# Design review: a nanobody against a cyanobacterial acyl carrier protein

The starting design is a 121-residue nanobody (VHH) that sits against a mostly helical, acidic face of *Synechococcus* sp. acyl carrier protein. All structures and outcomes here are computed, so statements about binding are predictions rather than measurements.

Target sequence: MSQEILEKVRSIVAEQLSVDAAEVKPESNFQNDLGADSLDTVELVMALEEAFDIEIPDEAAEGIATVGDAVSYIQEKKG

Starting design: QVQLQESGGGLVQAGGSLRLSCTYSGQISSRALLGWFRQAPGKERETVATIRTDTGRIQYADAVKGRFTISRDNAKDTVYLEMNSLKPEDTAVYYCASLDLLPDYSLEYNWGQGTQVTVSS

In silico complex, binder last:
Amino acid sequence: MSQEILEKVRSIVAEQLSVDAAEVKPESNFQNDLGADSLDTVELVMALEEAFDIEIPDEAAEGIATVGDAVSYIQEKKG
Amino acid sequence: QVQLQESGGGLVQAGGSLRLSCTYSGQISSRALLGWFRQAPGKERETVATIRTDTGRIQYADAVKGRFTISRDNAKDTVYLEMNSLKPEDTAVYYCASLDLLPDYSLEYNWGQGTQVTVSS
Repeated sequence: MSQEILEKVRSIVAEQLSVDAAEVKPESNFQNDLGADSLDTVELVMALEEAFDIEIPDEAAEGIATVGDAVSYIQEKKG
Repeated sequence: QVQLQESGGGLVQAGGSLRLSCTYSGQISSRALLGWFRQAPGKERETVATIRTDTGRIQYADAVKGRFTISRDNAKDTVYLEMNSLKPEDTAVYYCASLDLLPDYSLEYNWGQGTQVTVSS
């Protein structure tokens, strides 16, 4: 797992979900652990697309439940 | 600042259809989401469907996939929500909004006033 991508994702998630960055770990579930609702999910997807200059279509977003899932997806699209 | 106005809400029987319209004035940011949100009594406001203004990418909530269609007519500064196969659980106030992406990756919301949709069984 790329540490640079993880740290950038951690920062974005902490800001978007108004949580302490220390609570944002690869195993953290956006909904269950970090409290993301349906507005947060839409906001987070857009923020990640912009930050990493990638596209996250609905099909891909369905497979992203944890912070680690997001990092893995971004690594795949950047590689 | 963007101003948004919804219309087309009303009472409809289950299985029926409605088309919501949202006319906006002012400049929509090139880095924004434009879309529809809803709030049922006693519940939090939730996303229904959005369009990214720069890419045109559409996202739908799972509960409405296959039943609702969002579309945008830039010439008329209007975004639509075609709602088919309506269910009583679709009953809510529907809001049109633009969500502008700021440099710190937060979003600035511009909400319409809302239009009531009531689906009777």

Numbering runs sequentially along each chain, without an antibody scheme. The binder's framework residues F37 and T47 meet target L39, S38 and V42, while its CDR1 and CDR2 pair R31 with target E50 and R52 with target E49 and E50. CDR3 lies across target E43, M46, E50 and A51. Each design below edits the working design, the best so far, and is compared with it.

## 1. A32S and L107I

A32 in CDR1 only grazes target M46, and L107 in CDR3 packs against target E43. The pair ranks worse and is dropped. No reliable pose emerges, so neither the added hydroxyl nor the shifted branch can be singled out.

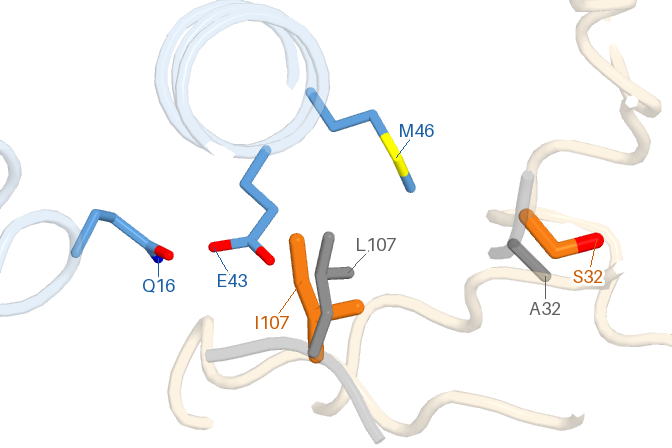
A32S and L107I near target Q16, E43 and M46, with old side chains gray, new ones orange and target residues blue. These views use one predicted model apiece and draw its polar contacts as dashes; the text follows the consensus of the predictions, so the two can differ.

## 2. L33V and L107R

L33 in CDR1 rests on target M46, and L107 on target E43. Predicted affinity decreases, and the starting design stays. The pose is uncertain; arginine could in principle pair with E43, but any benefit may be outweighed by the shorter valine.

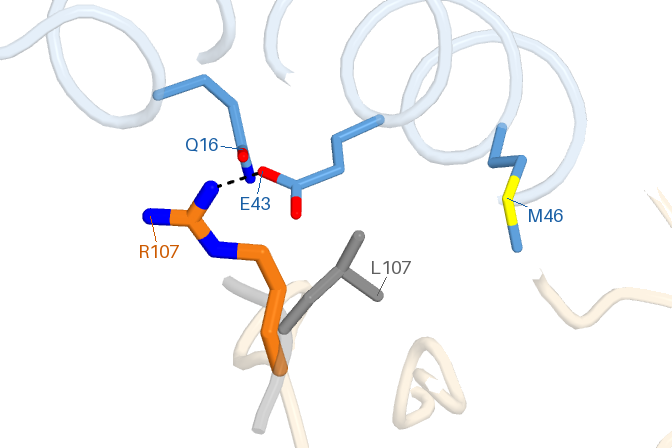
L107R beside target Q16, E43 and M46.

## 3. Y109Q

Y109 in CDR3 packs on target E43 and hydrogen-bonds to it. The edit is predicted to be beneficial and enters the working design. Glutamine keeps the hydrogen bond, while binder L99 gains packing on target L39 and E43, and binder W111 on L39. Removing the ring may let these neighbors settle closer, although the binder's Y60 and K65 lose their links to target D58 and E62.

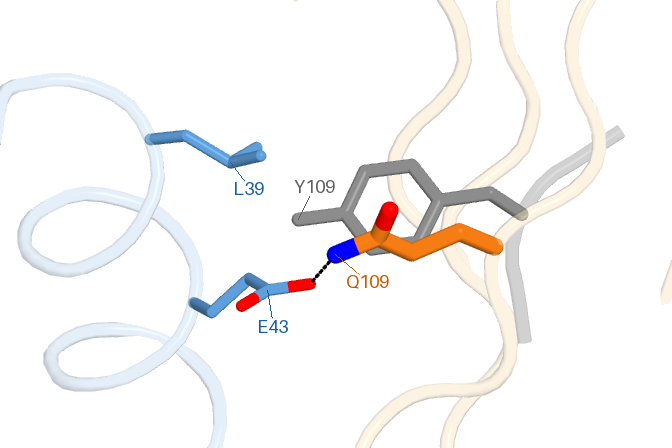
Y109Q with target L39 and E43.

## 4. R57E

R57 in CDR2 now forms salt bridges with target E49 and E55. Reversing its charge is predicted to diminish binding sharply, and arginine stays. No dependable pose is found, but a carboxylate here would probably be repelled by the glutamates that arginine attracts.

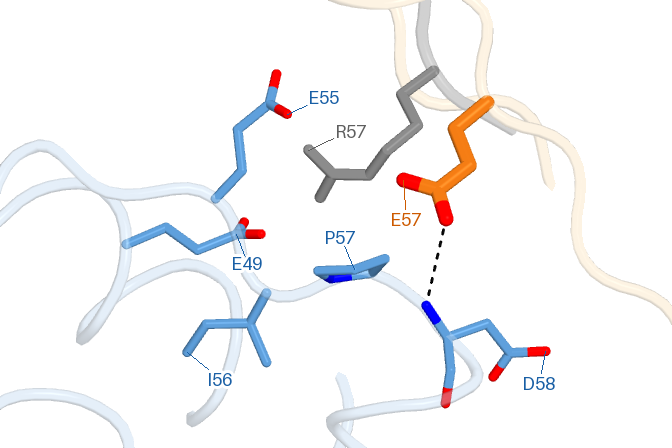
R57E near target E49, E55 and D58.

## 5. Y105G and L107V

In CDR3, Y105 packs on target E50 and A51 and makes a backbone hydrogen bond with target Q16; L107 lies on target E43. This design ranks far lower and is set aside. Its placement is unresolved, though glycine would both remove the ring's packing surface and loosen the loop.

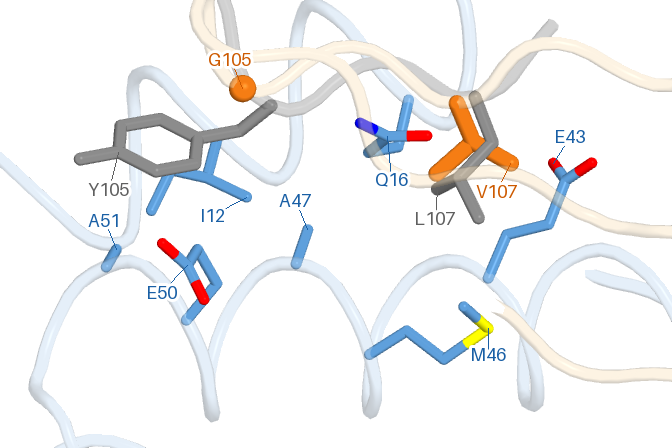
Y105G and L107V with target Q16, E43, E50 and A51.

## 6. R57H and L101W

R57 pairs with target E49 and E55, and L101 in CDR3 packs on target E50. Together the edits are predicted to be strongly deleterious, and neither is kept. The model offers no firm pose. Histidine is shorter and mostly uncharged, and tryptophan is much bulkier than leucine, so either could be responsible.

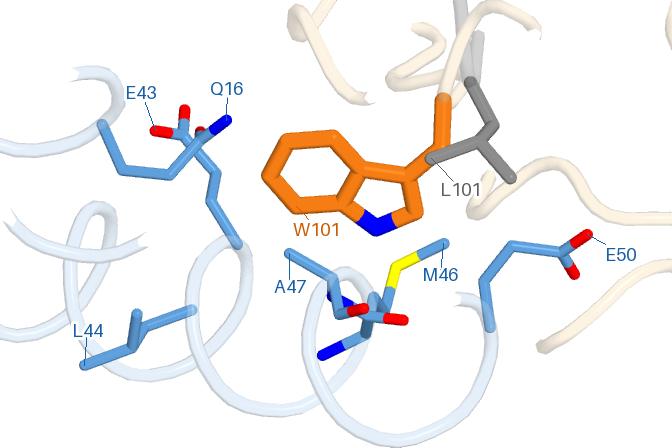
L101W among target E43, M46, A47 and E50.

## 7. Y105N and L107V

Y105, which meets target Q16, E50 and A51, becomes asparagine, and L107 on target E43 again becomes valine. Predicted affinity decreases, so the working design stands. V107 still packs on E43, but N105 only brushes target Q16, A47 and E50. Binder R52 also loses its bridge to E50, while binder L99 and L101 gain contact with target M46. Asparagine costs less than glycine did alongside the same valine, yet neither seems to replace the ring.

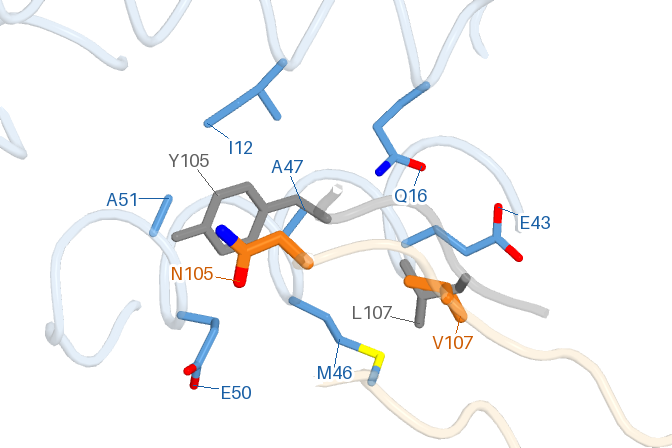
Y105N and L107V with target Q16, E43, A47 and E50.

## 8. L33M

L33 packs against target V42 and M46. With methionine, the design ranks much worse, and leucine is retained. There is no trustworthy pose to inspect. Since both residues are hydrophobic, the patch may depend on leucine's particular branched shape.

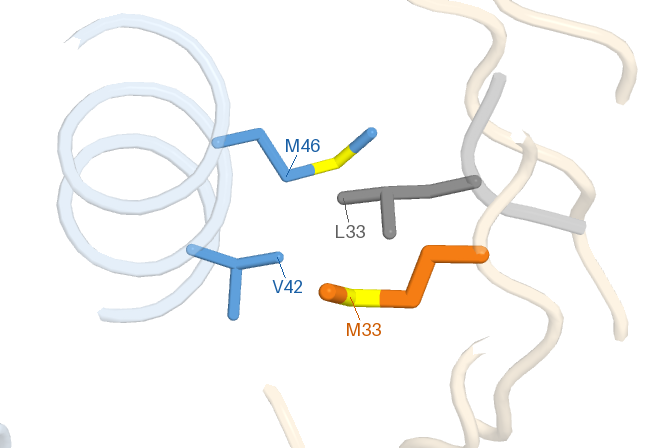
L33M facing target V42 and M46.

## 9. L33W and L99F

L33 covers target V42 and M46, and L99 in CDR3 touches target L39 and E43. Predicted affinity decreases steeply, and both leucines stay. The complex cannot be placed with confidence; the rings may crowd the helix, but their effects are not separable.

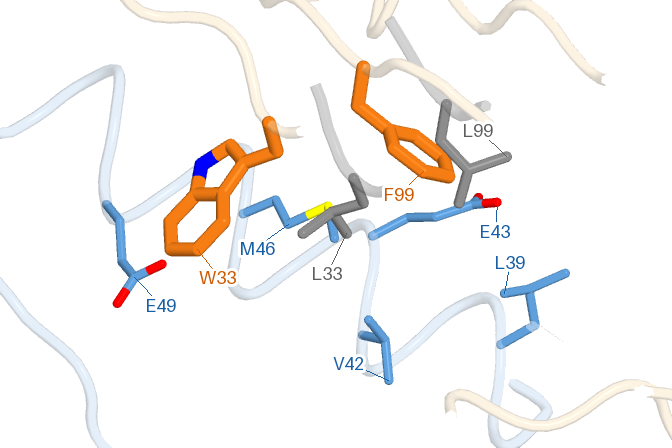
L33W and L99F against target L39, V42, E43 and M46.

## 10. R31K

R31 in CDR1 makes a salt bridge with target E50. Lysine is predicted to boost binding and joins the working design. K31 keeps the bridge and also packs on E50. Binder R52 adds packing on target M46 and E50, and binder K65 regains its bridge to target E62. The slimmer cation may leave R52 more room around their shared glutamate.

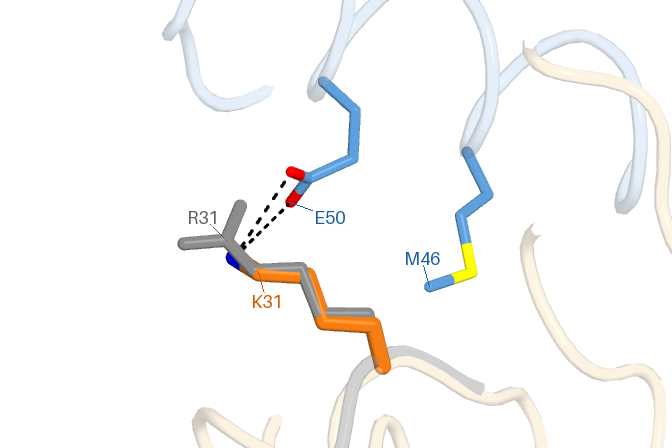
R31K with target M46 and E50.

## 11. R52P

R52 in CDR2 bridges to target E49 and E50 and packs on target M46 and E50. Proline is predicted to be severely deleterious and is rejected. No convincing pose results, but proline supplies neither charge nor reach and may also distort the loop.

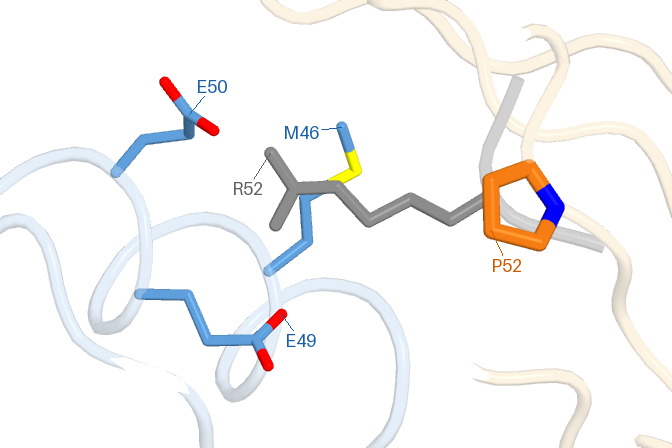
R52P overlaid on the working design's pose, near target M46, E49 and E50.

## 12. S106Q and Q109N

In CDR3, S106 lightly touches target Q16, and Q109 hydrogen-bonds to target E43. The pair ranks far lower and is not carried forward. With the pose unsettled, it is unclear whether the shorter asparagine misses E43 or the larger glutamine crowds the loop.

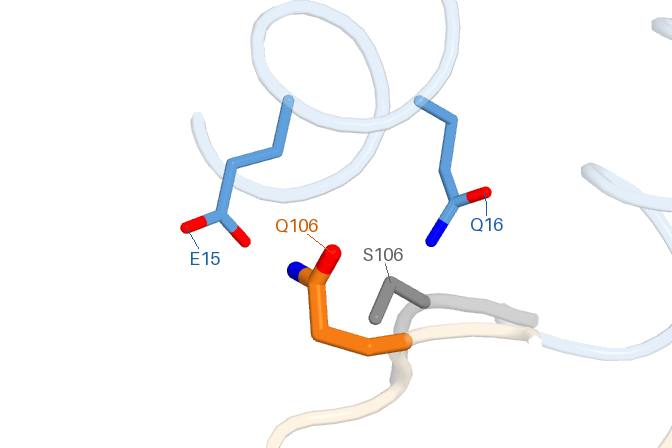
S106Q beside target E15 and Q16.

## 13. R57Y and L107D

R57 bridges to target E49, and L107 now packs on target E43 and M46. The edits are predicted to diminish binding greatly, and both are discarded. No pose is well supported. Removing a cation and adding an anion could each hurt on this acidic face.

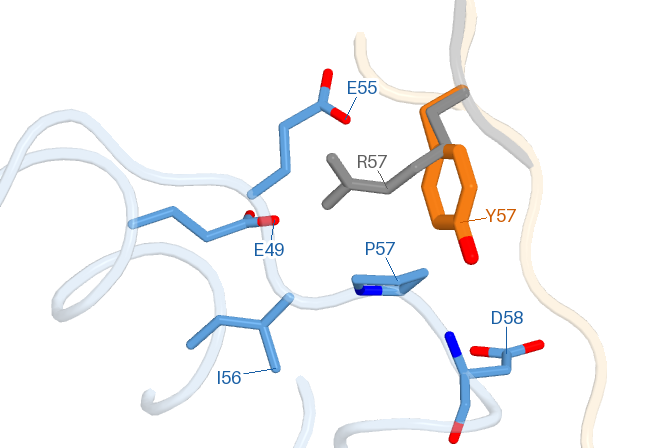
R57Y overlaid on the working design's pose, near target E49, E55 and D58.

## 14. Q59E

Q59 in CDR2 packs on target D58 and hydrogen-bonds to it. With glutamate, predicted affinity decreases markedly, so glutamine remains. The pose is uncertain, but the shape hardly changes, which suggests the cost comes from trading a hydrogen-bond donor for a negative charge beside D58.

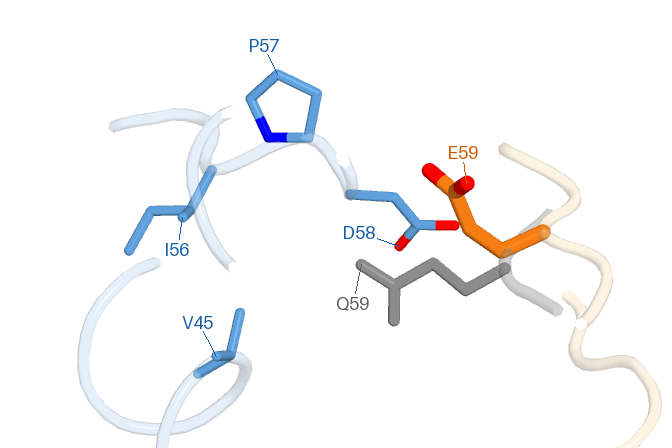
Q59E near target V45, I56 and D58.

## 15. A32L

A32 makes only glancing contact with target M46. The leucine design ranks much lower, and alanine stays. No reliable pose is available, and so slight a contact does not explain the loss; the larger side chain might disturb CDR1 itself.

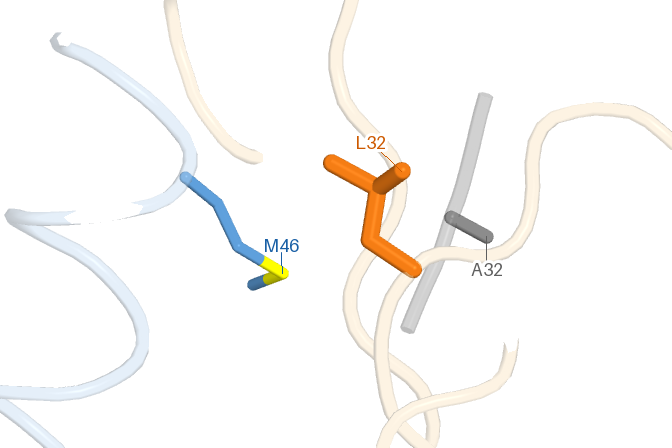
A32L beside target M46.

## 16. K31N and R57I

K31 packs on and bridges to target E50, while R57 bridges to target E49. Replacing both is predicted to be highly deleterious, and the working design holds. The binder finds no clear placement. Losing positive charge opposite these glutamates is a plausible cause, though the cost cannot be divided between the edits.

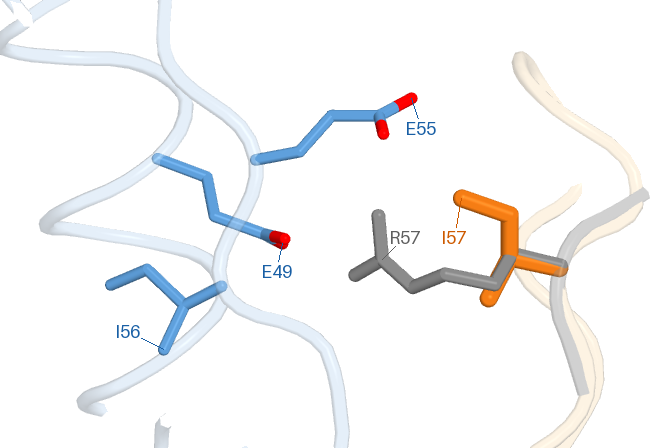
R57I overlaid on the working design's pose, near target E49, E55 and I56.

## 17. A32S and L101I

A32 skims target M46, and L101 packs on target M46 and E50. This design ranks far worse and is dropped, with no secure pose. A32S also appeared in design 1, which makes it a suspect, but it is never tested alone.

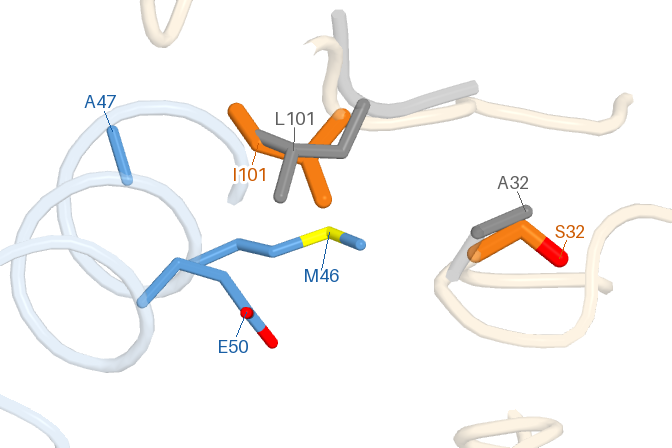
A32S and L101I with target M46, A47 and E50.

## 18. L107V and Q109R

L107 packs on target E43 and M46, and Q109 hydrogen-bonds to target E43. Predicted affinity increases, and both edits enter the working design. R109 forms salt bridges with target D40 and E43 and packs on target L39, while V107 keeps only E43. Binder L101 gains target A47 and binder S106 gains target E15, though the binder's T47, R52 and L99 each lose some packing. The new charge pairing is a likely contributor, but neither edit is isolated.

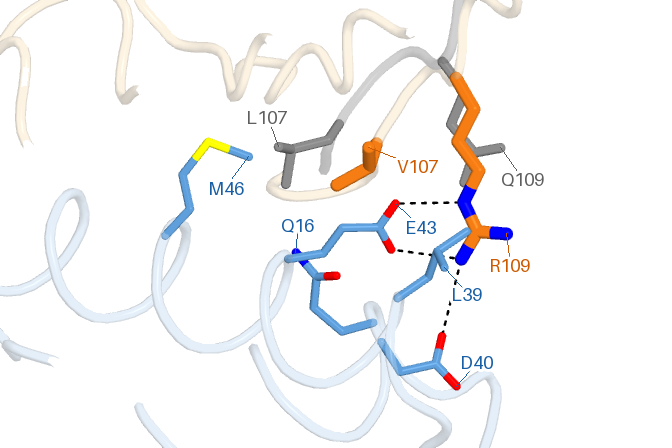
L107V and Q109R with target L39, D40, E43 and M46.

## 19. T55D

T55 in CDR2 has no consistent contact with the target. The edit is predicted to be roughly neutral, and threonine is kept. Binder D55 lies near the like-charged target E55, perhaps with enough exposure to water to soften the repulsion.

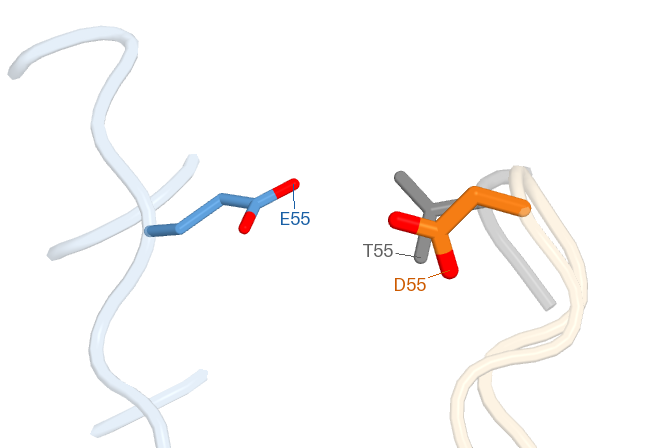
T55D near target E55.

## The final design

The best overall is design 18, which carries R31K, L107V and Y109R. It ranks far higher than the start, and its interface is modeled with confidence.

Final sequence: QVQLQESGGGLVQAGGSLRLSCTYSGQISSKALLGWFRQAPGKERETVATIRTDTGRIQYADAVKGRFTISRDNAKDTVYLEMNSLKPEDTAVYYCASLDLLPDYSVERNWGQGTQVTVSS

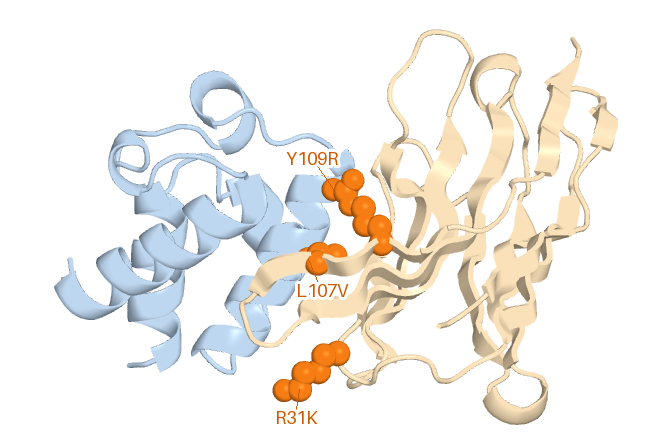
The whole final complex, with the target pale blue, the binder pale orange and side chains that differ from the start as orange spheres.

## What this target wants from a binder

The predictions favor cations facing the target's acidic residues: binder K31 at E50, R52 at E49 and E50, R57 at E49, and R109 at D40 and E43. A neutral hydrogen-bond donor, binder Q59, suits target D58, which binder K65 also bridges along with target E62.

Between these charges, the models favor closely fitted hydrophobic packing. Binder L33 covers target V42 and M46, and binder L101 covers M46, A47 and E50. The binder's Y105 rests on target I12 and A51, and its L99 and V107 on target E43. Unedited framework residues complete the site, with F37 and W111 on target L39 and T47 hydrogen-bonded to target S38.

The predictions argue against acids at binder positions 57 and 59, proline at 52, leucine at 32 and even methionine at 33. Paired edits suggest, less firmly, avoiding rings at 33, 99 and 101 and small residues at 105. Negative charge appears tolerable where contact is loose, as at binder position 55, but is disfavored where it replaces a direct partner of a target carboxylate.